# Binding an exposed strand edge on Golgi-associated plant pathogenesis-related protein 1

An exposed strand edge offers backbone amides and carbonyls that water already satisfies. A binder must replace that water with well-aligned hydrogen bonds while fitting its side chains among polar and nonpolar neighbours. This was the problem posed by the site on Golgi-associated plant pathogenesis-related protein 1.

Target sequence: MGKSASKQFAEEVLKVHNDYRKKHGVPPLKLCKKLNRGAQQYAEELATTRVLKHSSESANGKCGENLAWASYDQSGKDVADRWYSEIKNYSFQNPGFSSRTGHFTAMVWKNTKKMGVGKASASDGSTFVVARYDPAGNVVNPGYYEENVLPPRK

Starting binder sequence: QNEFDDDDEDLSQPPIFVATPKTKKLIKNNPEISKVYRKYKRFRKKGKSSKVIFKVVKKLERLLKEAQ

Co-folded model of the target and the binder:
Amino acid sequence: MGKSASKQFAEEVLKVHNDYRKKHGVPPLKLCKKLNRGAQQYAEELATTRVLKHSSESANGKCGENLAWASYDQSGKDVADRWYSEIKNYSFQNPGFSSRTGHFTAMVWKNTKKMGVGKASASDGSTFVVARYDPAGNVVNPGYYEENVLPPRK
Amino acid sequence: QNEFDDDDEDLSQPPIFVATPKTKKLIKNNPEISKVYRKYKRFRKKGKSSKVIFKVVKKLERLLKEAQ
């Protein structure tokens, strides 16, 4: 028996995250079984309700969380690339939070160590993807963006 | 280029404010700061948009700076 489809998806998303993190000179993330299970469970809840909203775990600050919805099935590469593409809106000369860059900054947050990933399909063929991060990124206290969102090398 | 049928929608991690030991003291000792900090926590719990949460955080940061 090979790897499950959910484990393969999580590994794909992790690999793309770590390729981008390498470009930014920050350490790679590792998958965490607990974060994977929580992310998968929440993706299934989203697929049932079809309402895109953050989980109580994220709202309580227990983890960081990026969410994606599409009307079609999504590859891990497509999701991670879409989140990373927000780099075009980010100013390394004026670092900080923006609603247009929140996925990108979470992905490359230097101090985040672990991630978990889940995906679920709704009955209409749409898909929900949940990525969770520990420690959470996007901390807006002074100095945090400068320290954690580094410009790409070269 | 693509404008129909292939829809997507994403929801990024909202901004997070961390209360350090120093800022916890200021929050505890200043009713106005405490009120804004509770609003921040409530808005996160209710799932308000990141833009709305960030406005509250900016007010919180300004009040904390003034109290130092």

The 68-residue minibinder laid a short strand and its flanking loops across the site, with helices making further contacts. All structures and outcomes here were computed, and no affinity was measured. Each candidate was compared with the parent sequence, meaning the best design up to that point.

## The binder's strand and flanking loops

The first candidate combined glutamate in place of Asp10, arginine in place of Gln13, serine in place of Ile16 and tyrosine in place of Phe17. On the target, Asp10 had formed a salt bridge with Arg82, Gln13 had bonded to Glu65, Asn66, Gly137 and Asn138, Ile16 had paired backbones with Asn138 and Val140, and Phe17 had touched Asn141. The result was a large predicted loss. No reliable binding arrangement emerged, and no single swap could be blamed.

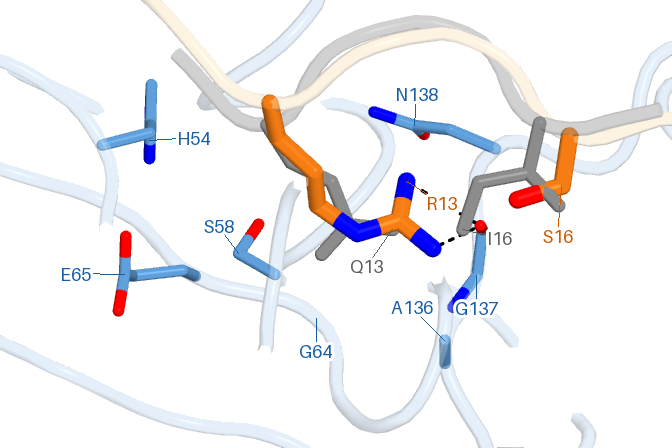
Arginine in place of Gln13 and serine in place of Ile16, with old side chains gray, new ones orange and target residues, including Glu65 and Asn138, blue. These views use one predicted model apiece and draw its polar contacts as dashes; the description keeps to bonds found in a majority of the models.

Next came glutamate in place of Asp5, a loop residue with no lasting target contact. Computed binding stayed about level, and the parent sequence was retained. Glu5 only grazed the target's Ser71, and binder Val18 lost its packing against target Val139.

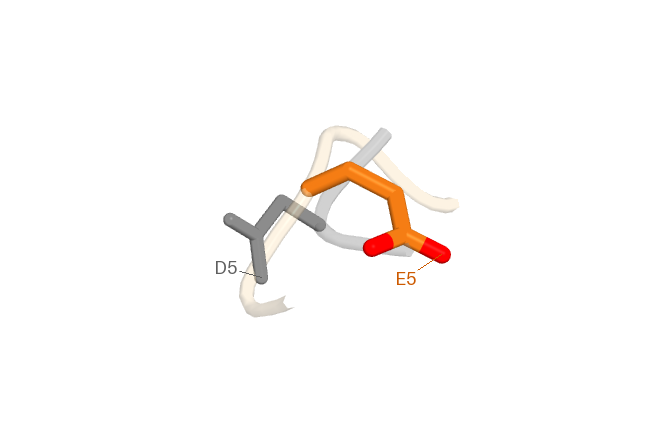
Glutamate in place of Asp5, with no target residue near enough to draw.

Glutamate in place of Gln13 altered a residue nestled against the target's Gly64, Ala106, Gly137 and Asn138. Predicted affinity decreased. The binder shifted, Glu13 lost the bonds to Asn66, Gly137 and Asn138, and binder Leu11 stopped pairing with target Leu67. A carboxylate at glutamine's full reach may have been a poor fit among these backbone groups.

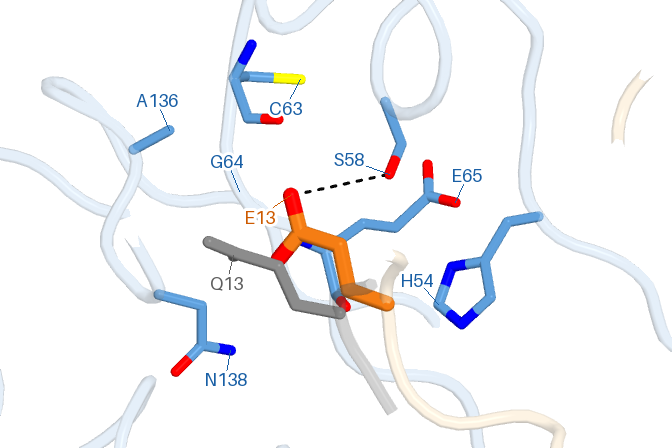
Glutamate in place of Gln13, near target Gly64, Glu65 and Asn138.

In the binder's strand, asparagine in place of Leu11 removed a residue that lay against the target's Leu52, Lys53, His54 and Leu67, with backbone bonds to Leu67 and His103. This swap was expected to hurt. Asn11 still touched Leu52 and bonded to His54 through its backbone, but the bonds to Leu67 and His103 disappeared. Weaker strand pairing was a plausible cause.

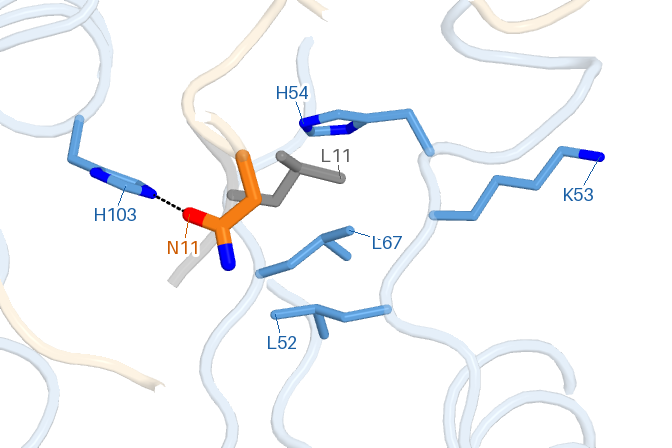
Asparagine in place of Leu11, among target Leu52, His54, Leu67 and His103.

Another candidate put leucine in place of Gln13, whose side chain had bonded to the backbone of target Glu65 and Gly137. Computed binding went down sharply, and the complex could not be modelled with confidence. Leucine's branched, nonpolar side chain probably could not satisfy the polar groups around it.

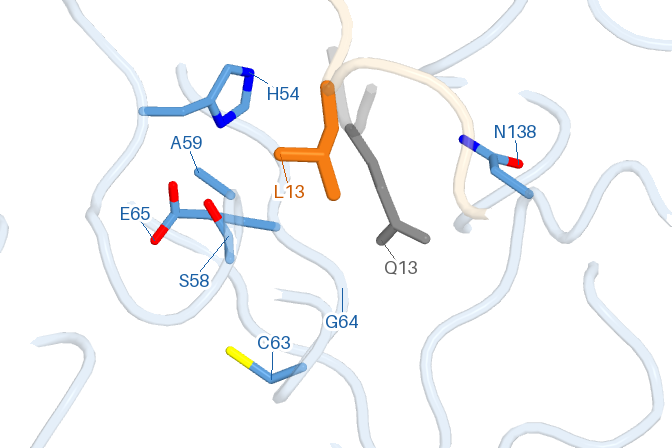
Leucine in place of Gln13, near target Gly64, Glu65 and Asn138.

One residue along, histidine in place of Pro14 replaced a ring that rested on the target's His54. A large predicted loss followed, again without a dependable pose. Proline restricts the backbone and may have held this loop in its binding shape.

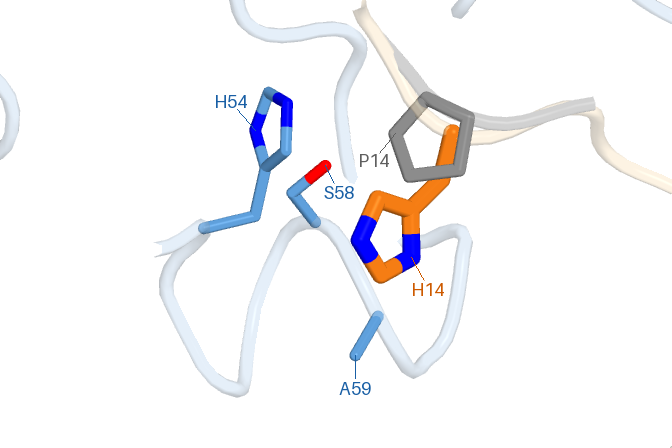
Histidine in place of Pro14, beside target His54, Ser58 and Ala59.

## The target's loops and neighbouring helix

Methionine in place of Phe17 exchanged the aromatic ring that touched the target's Asn141 for a flexible chain. Predicted affinity fell. Met17 reached both Val140 and Asn141, but the binder moved, and its Leu11 lost contact with target Lys53 and His54. The extra local packing apparently did not compensate for changes along the strand.

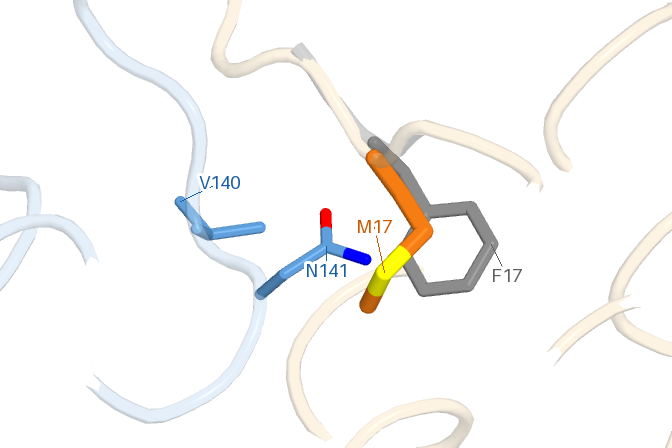
Methionine in place of Phe17, next to target Val140 and Asn141.

In the binder's second helix, methionine in place of Arg44 removed a side chain hydrogen-bonded to the backbone of target Ser58 and Ala59. Computed binding went down. Met44 merely leaned on Ala59, suggesting that these backbone carbonyls were better served by a hydrogen-bond donor.

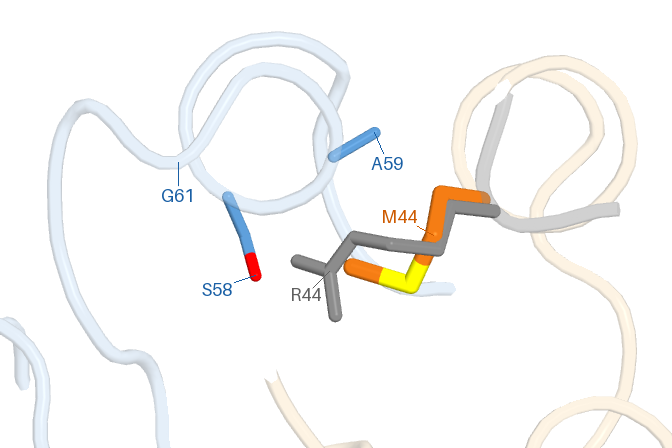
Methionine in place of Arg44, near target Ser58, Ala59 and Gly61.

Asparagine in place of Pro14 changed the residue lying against target His54. It was expected to hurt. Asn14 found a hydrogen bond to target Ser58, but the pose shifted and binder Leu11 lost its pairing with target Leu67. As with histidine, losing proline's constraint seemed the likely cost.

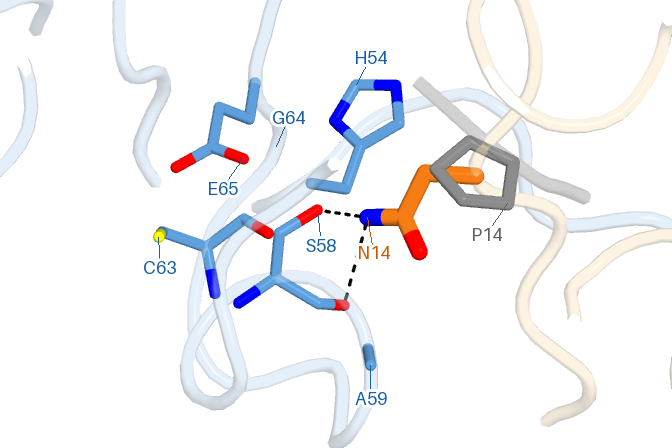
Asparagine in place of Pro14, near target His54, Ser58 and Ala59.

## The strand beside target His54 and Glu65

Aspartate in place of Leu11 brought a charge to the position that had contacted target Leu52, Lys53, His54 and Leu67. Predicted affinity increased, and this candidate became the parent sequence. Asp11 hydrogen-bonded to His54 and kept the backbone bonds to Leu67 and His103 that asparagine had lost. Leucine's bulk thus appeared dispensable if pairing survived, and nearby Lys53 may have favored a negative charge. Elsewhere, binder Asp6 and Lys51 gained contacts while Phe17 and Val18 lost some.

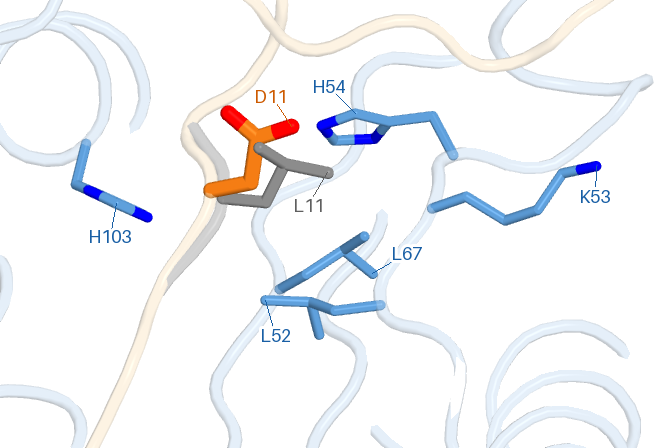
Aspartate in place of Leu11, among target Lys53, His54, Leu67 and His103.

On that background, aspartate in place of Gln13 shortened the residue bonded to target Glu65, Asn66, Gly137 and Asn138. Computed binding went up, so the swap was carried forward. Asp13 gave up Gly137 but kept the other bonds and added a side-chain hydrogen bond to Asn138. Its shorter reach may have positioned the carboxylate better than glutamate's, although glutamate had been tried with Leu11 still present.

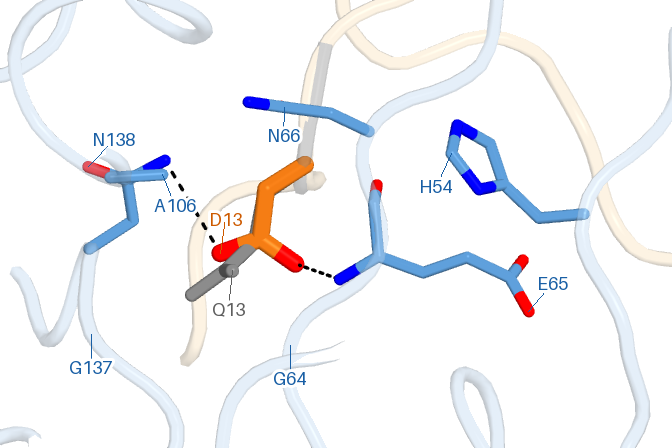
Aspartate in place of Gln13, surrounded by target Gly64, Glu65, Asn66, Ala106 and Asn138.

## Contacts around target Ser71, Phe97 and Val140

The next candidate carried glutamate in place of Asp7, lysine in place of Glu9, valine in place of Phe17 and arginine in place of Glu61. Asp7 and Glu9 had paired backbones with target Ser71 and Trp69, respectively, while Phe17 now rested on target Val140 and Glu61 brushed it. Predicted affinity decreased steeply. The binder shifted, and positions 7 and 9 lost steady contact. Arg61 gained a salt bridge to target Glu146, which apparently could not offset the loosened strand. Which swap did the damage remained unresolved.

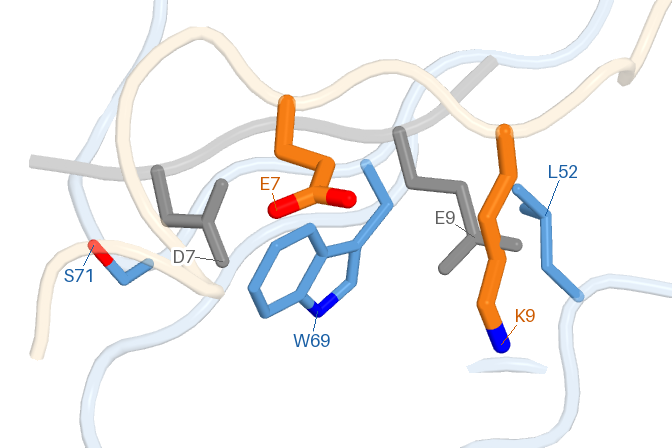
Lysine in place of Glu9 and glutamate in place of Asp7, by target Leu52, Trp69 and Ser71.

Leucine in place of Ile16 reshaped a residue that packed against target Val139 and paired backbones with Asn138 and Val140. Computed binding was essentially unchanged, and the swap was not kept. Leu16 preserved those contacts and also touched target Gly61, so either nonpolar shape seemed acceptable.

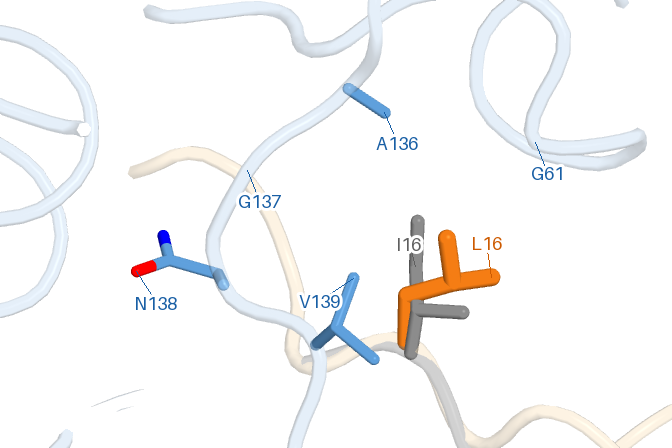
Leucine in place of Ile16, near target Gly61, Asn138 and Val139.

Glutamate in place of Asp5 was tried again, now that Asp5 faintly touched target Ser71. There was no clear predicted gain or loss, and the parent sequence stood. Glu5 made the same marginal contact, consistent with a position outside the main interface.

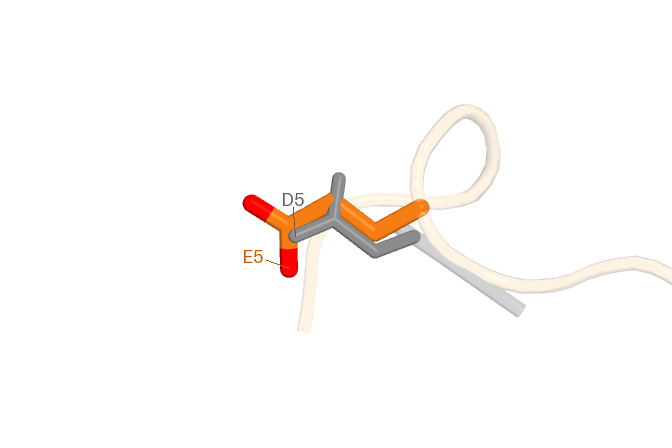
Glutamate in place of Asp5, with no target residue within drawing distance.

Another combination placed glutamate in place of Asp7, alanine in place of Ser12, aspartate in place of Thr23 and histidine in place of Phe54. On the target, Asp7 had contacted Trp69 and Ser71, Ser12 had lain against Gly102 and His103 with backbone bonds to His54 and His103, and Phe54 had touched Phe97. Thr23 had no stable partner. Together the swaps were expected to help, and all entered the parent sequence. The new residues kept their predecessors' contacts, while binder Asp11 lost its hydrogen bond to target His54. The contacts did not explain the gain, and no swap could be credited alone.

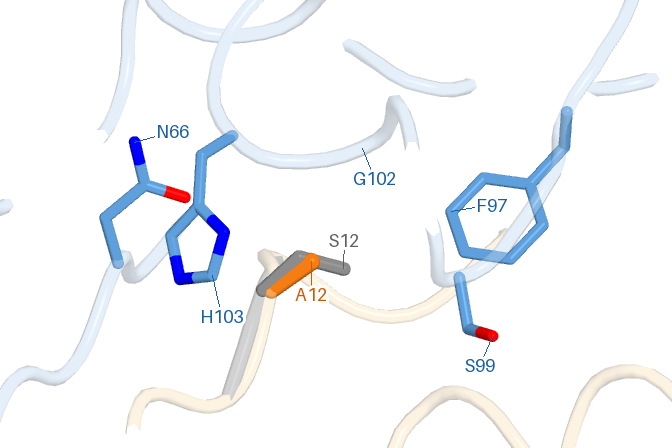
Alanine in place of Ser12, near target Asn66, Phe97, Gly102 and His103.

A further candidate had aspartate in place of Glu7, asparagine in place of Asp11, glutamate in place of Val18 and leucine in place of Glu61. Glu7 had bonded to target Ser71, Asp11 to Leu67 and His103, and Val18 to Asn141, while Glu61 had skimmed Val140. The set gave a predicted loss. Glu18 and Leu61 packed against target Val139 and Val140, but Asp7 came away and Asn11 again lacked the backbone pairing with Leu67. That echoed the earlier asparagine result without isolating the cause.

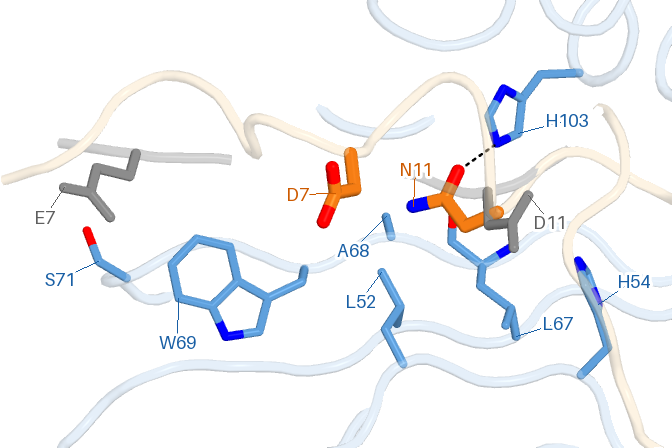
Asparagine in place of Asp11 and aspartate in place of Glu7, along target His54, Leu67, Trp69 and Ser71.

Lysine in place of Glu7 reversed the charge of a residue that lay on target Trp69 and bonded to Ser71. Predicted affinity held roughly steady, and Glu7 stayed. Lys7 made the same contacts, suggesting that backbone placement mattered more here than charge.

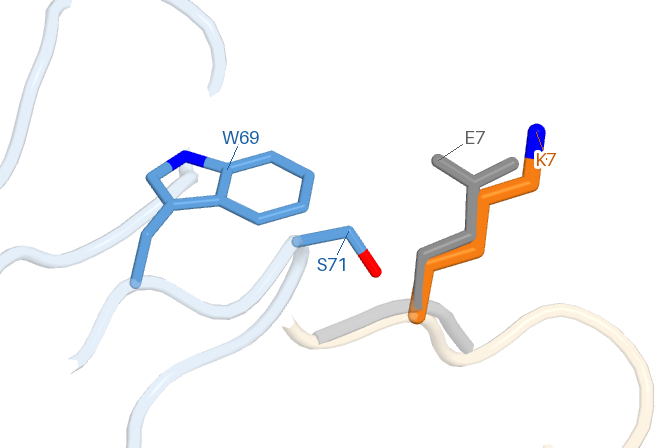
Lysine in place of Glu7, beside target Trp69 and Ser71.

## The whole interface

The best design carried Glu7, Asp11, Ala12, Asp13, Asp23 and His54 as its changes. It showed a large predicted gain over the start, with a confidently modelled interface.

Final binder sequence: QNEFDDEDEDDADPPIFVATPKDKKLIKNNPEISKVYRKYKRFRKKGKSSKVIHKVVKKLERLLKEAQ

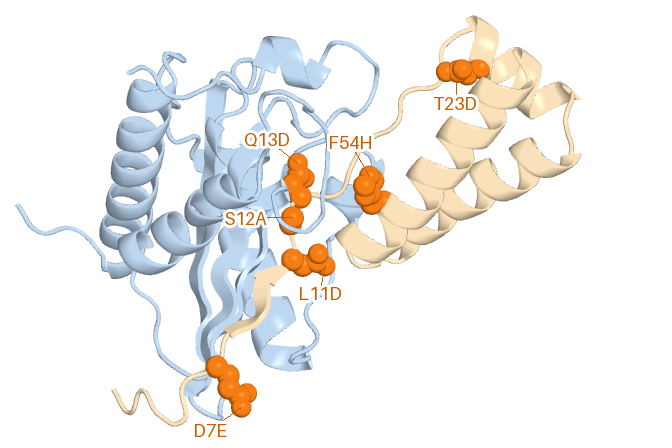
The final complex, with the target pale blue, the binder pale orange and side chains that differ from the start shown as orange spheres.

The predictions favored an unbroken run of backbone pairing, joining binder positions 7, 9, 11 and 13 to target Ser71, Trp69, Leu67 and Glu65, and position 16 to Asn138 and Val140. Aspartate was the preferred side chain at both 11 and 13. Proline suited position 14, and arginine at 44 supplied hydrogen bonds to the backbone of target Ser58 and Ala59. Binder Asp8 and Asp10 formed salt bridges with target Arg82, and position 12 held a small residue against target His103, though these were never varied alone.

Position 5 accepted either acid, position 7 glutamate or lysine, and position 16 isoleucine or leucine. The predictions disfavored leucine or glutamate at 13, asparagine at 11, replacing Pro14, and methionine at 17 or 44. New peripheral contacts did not rescue computed binding when the strand pairing was lost.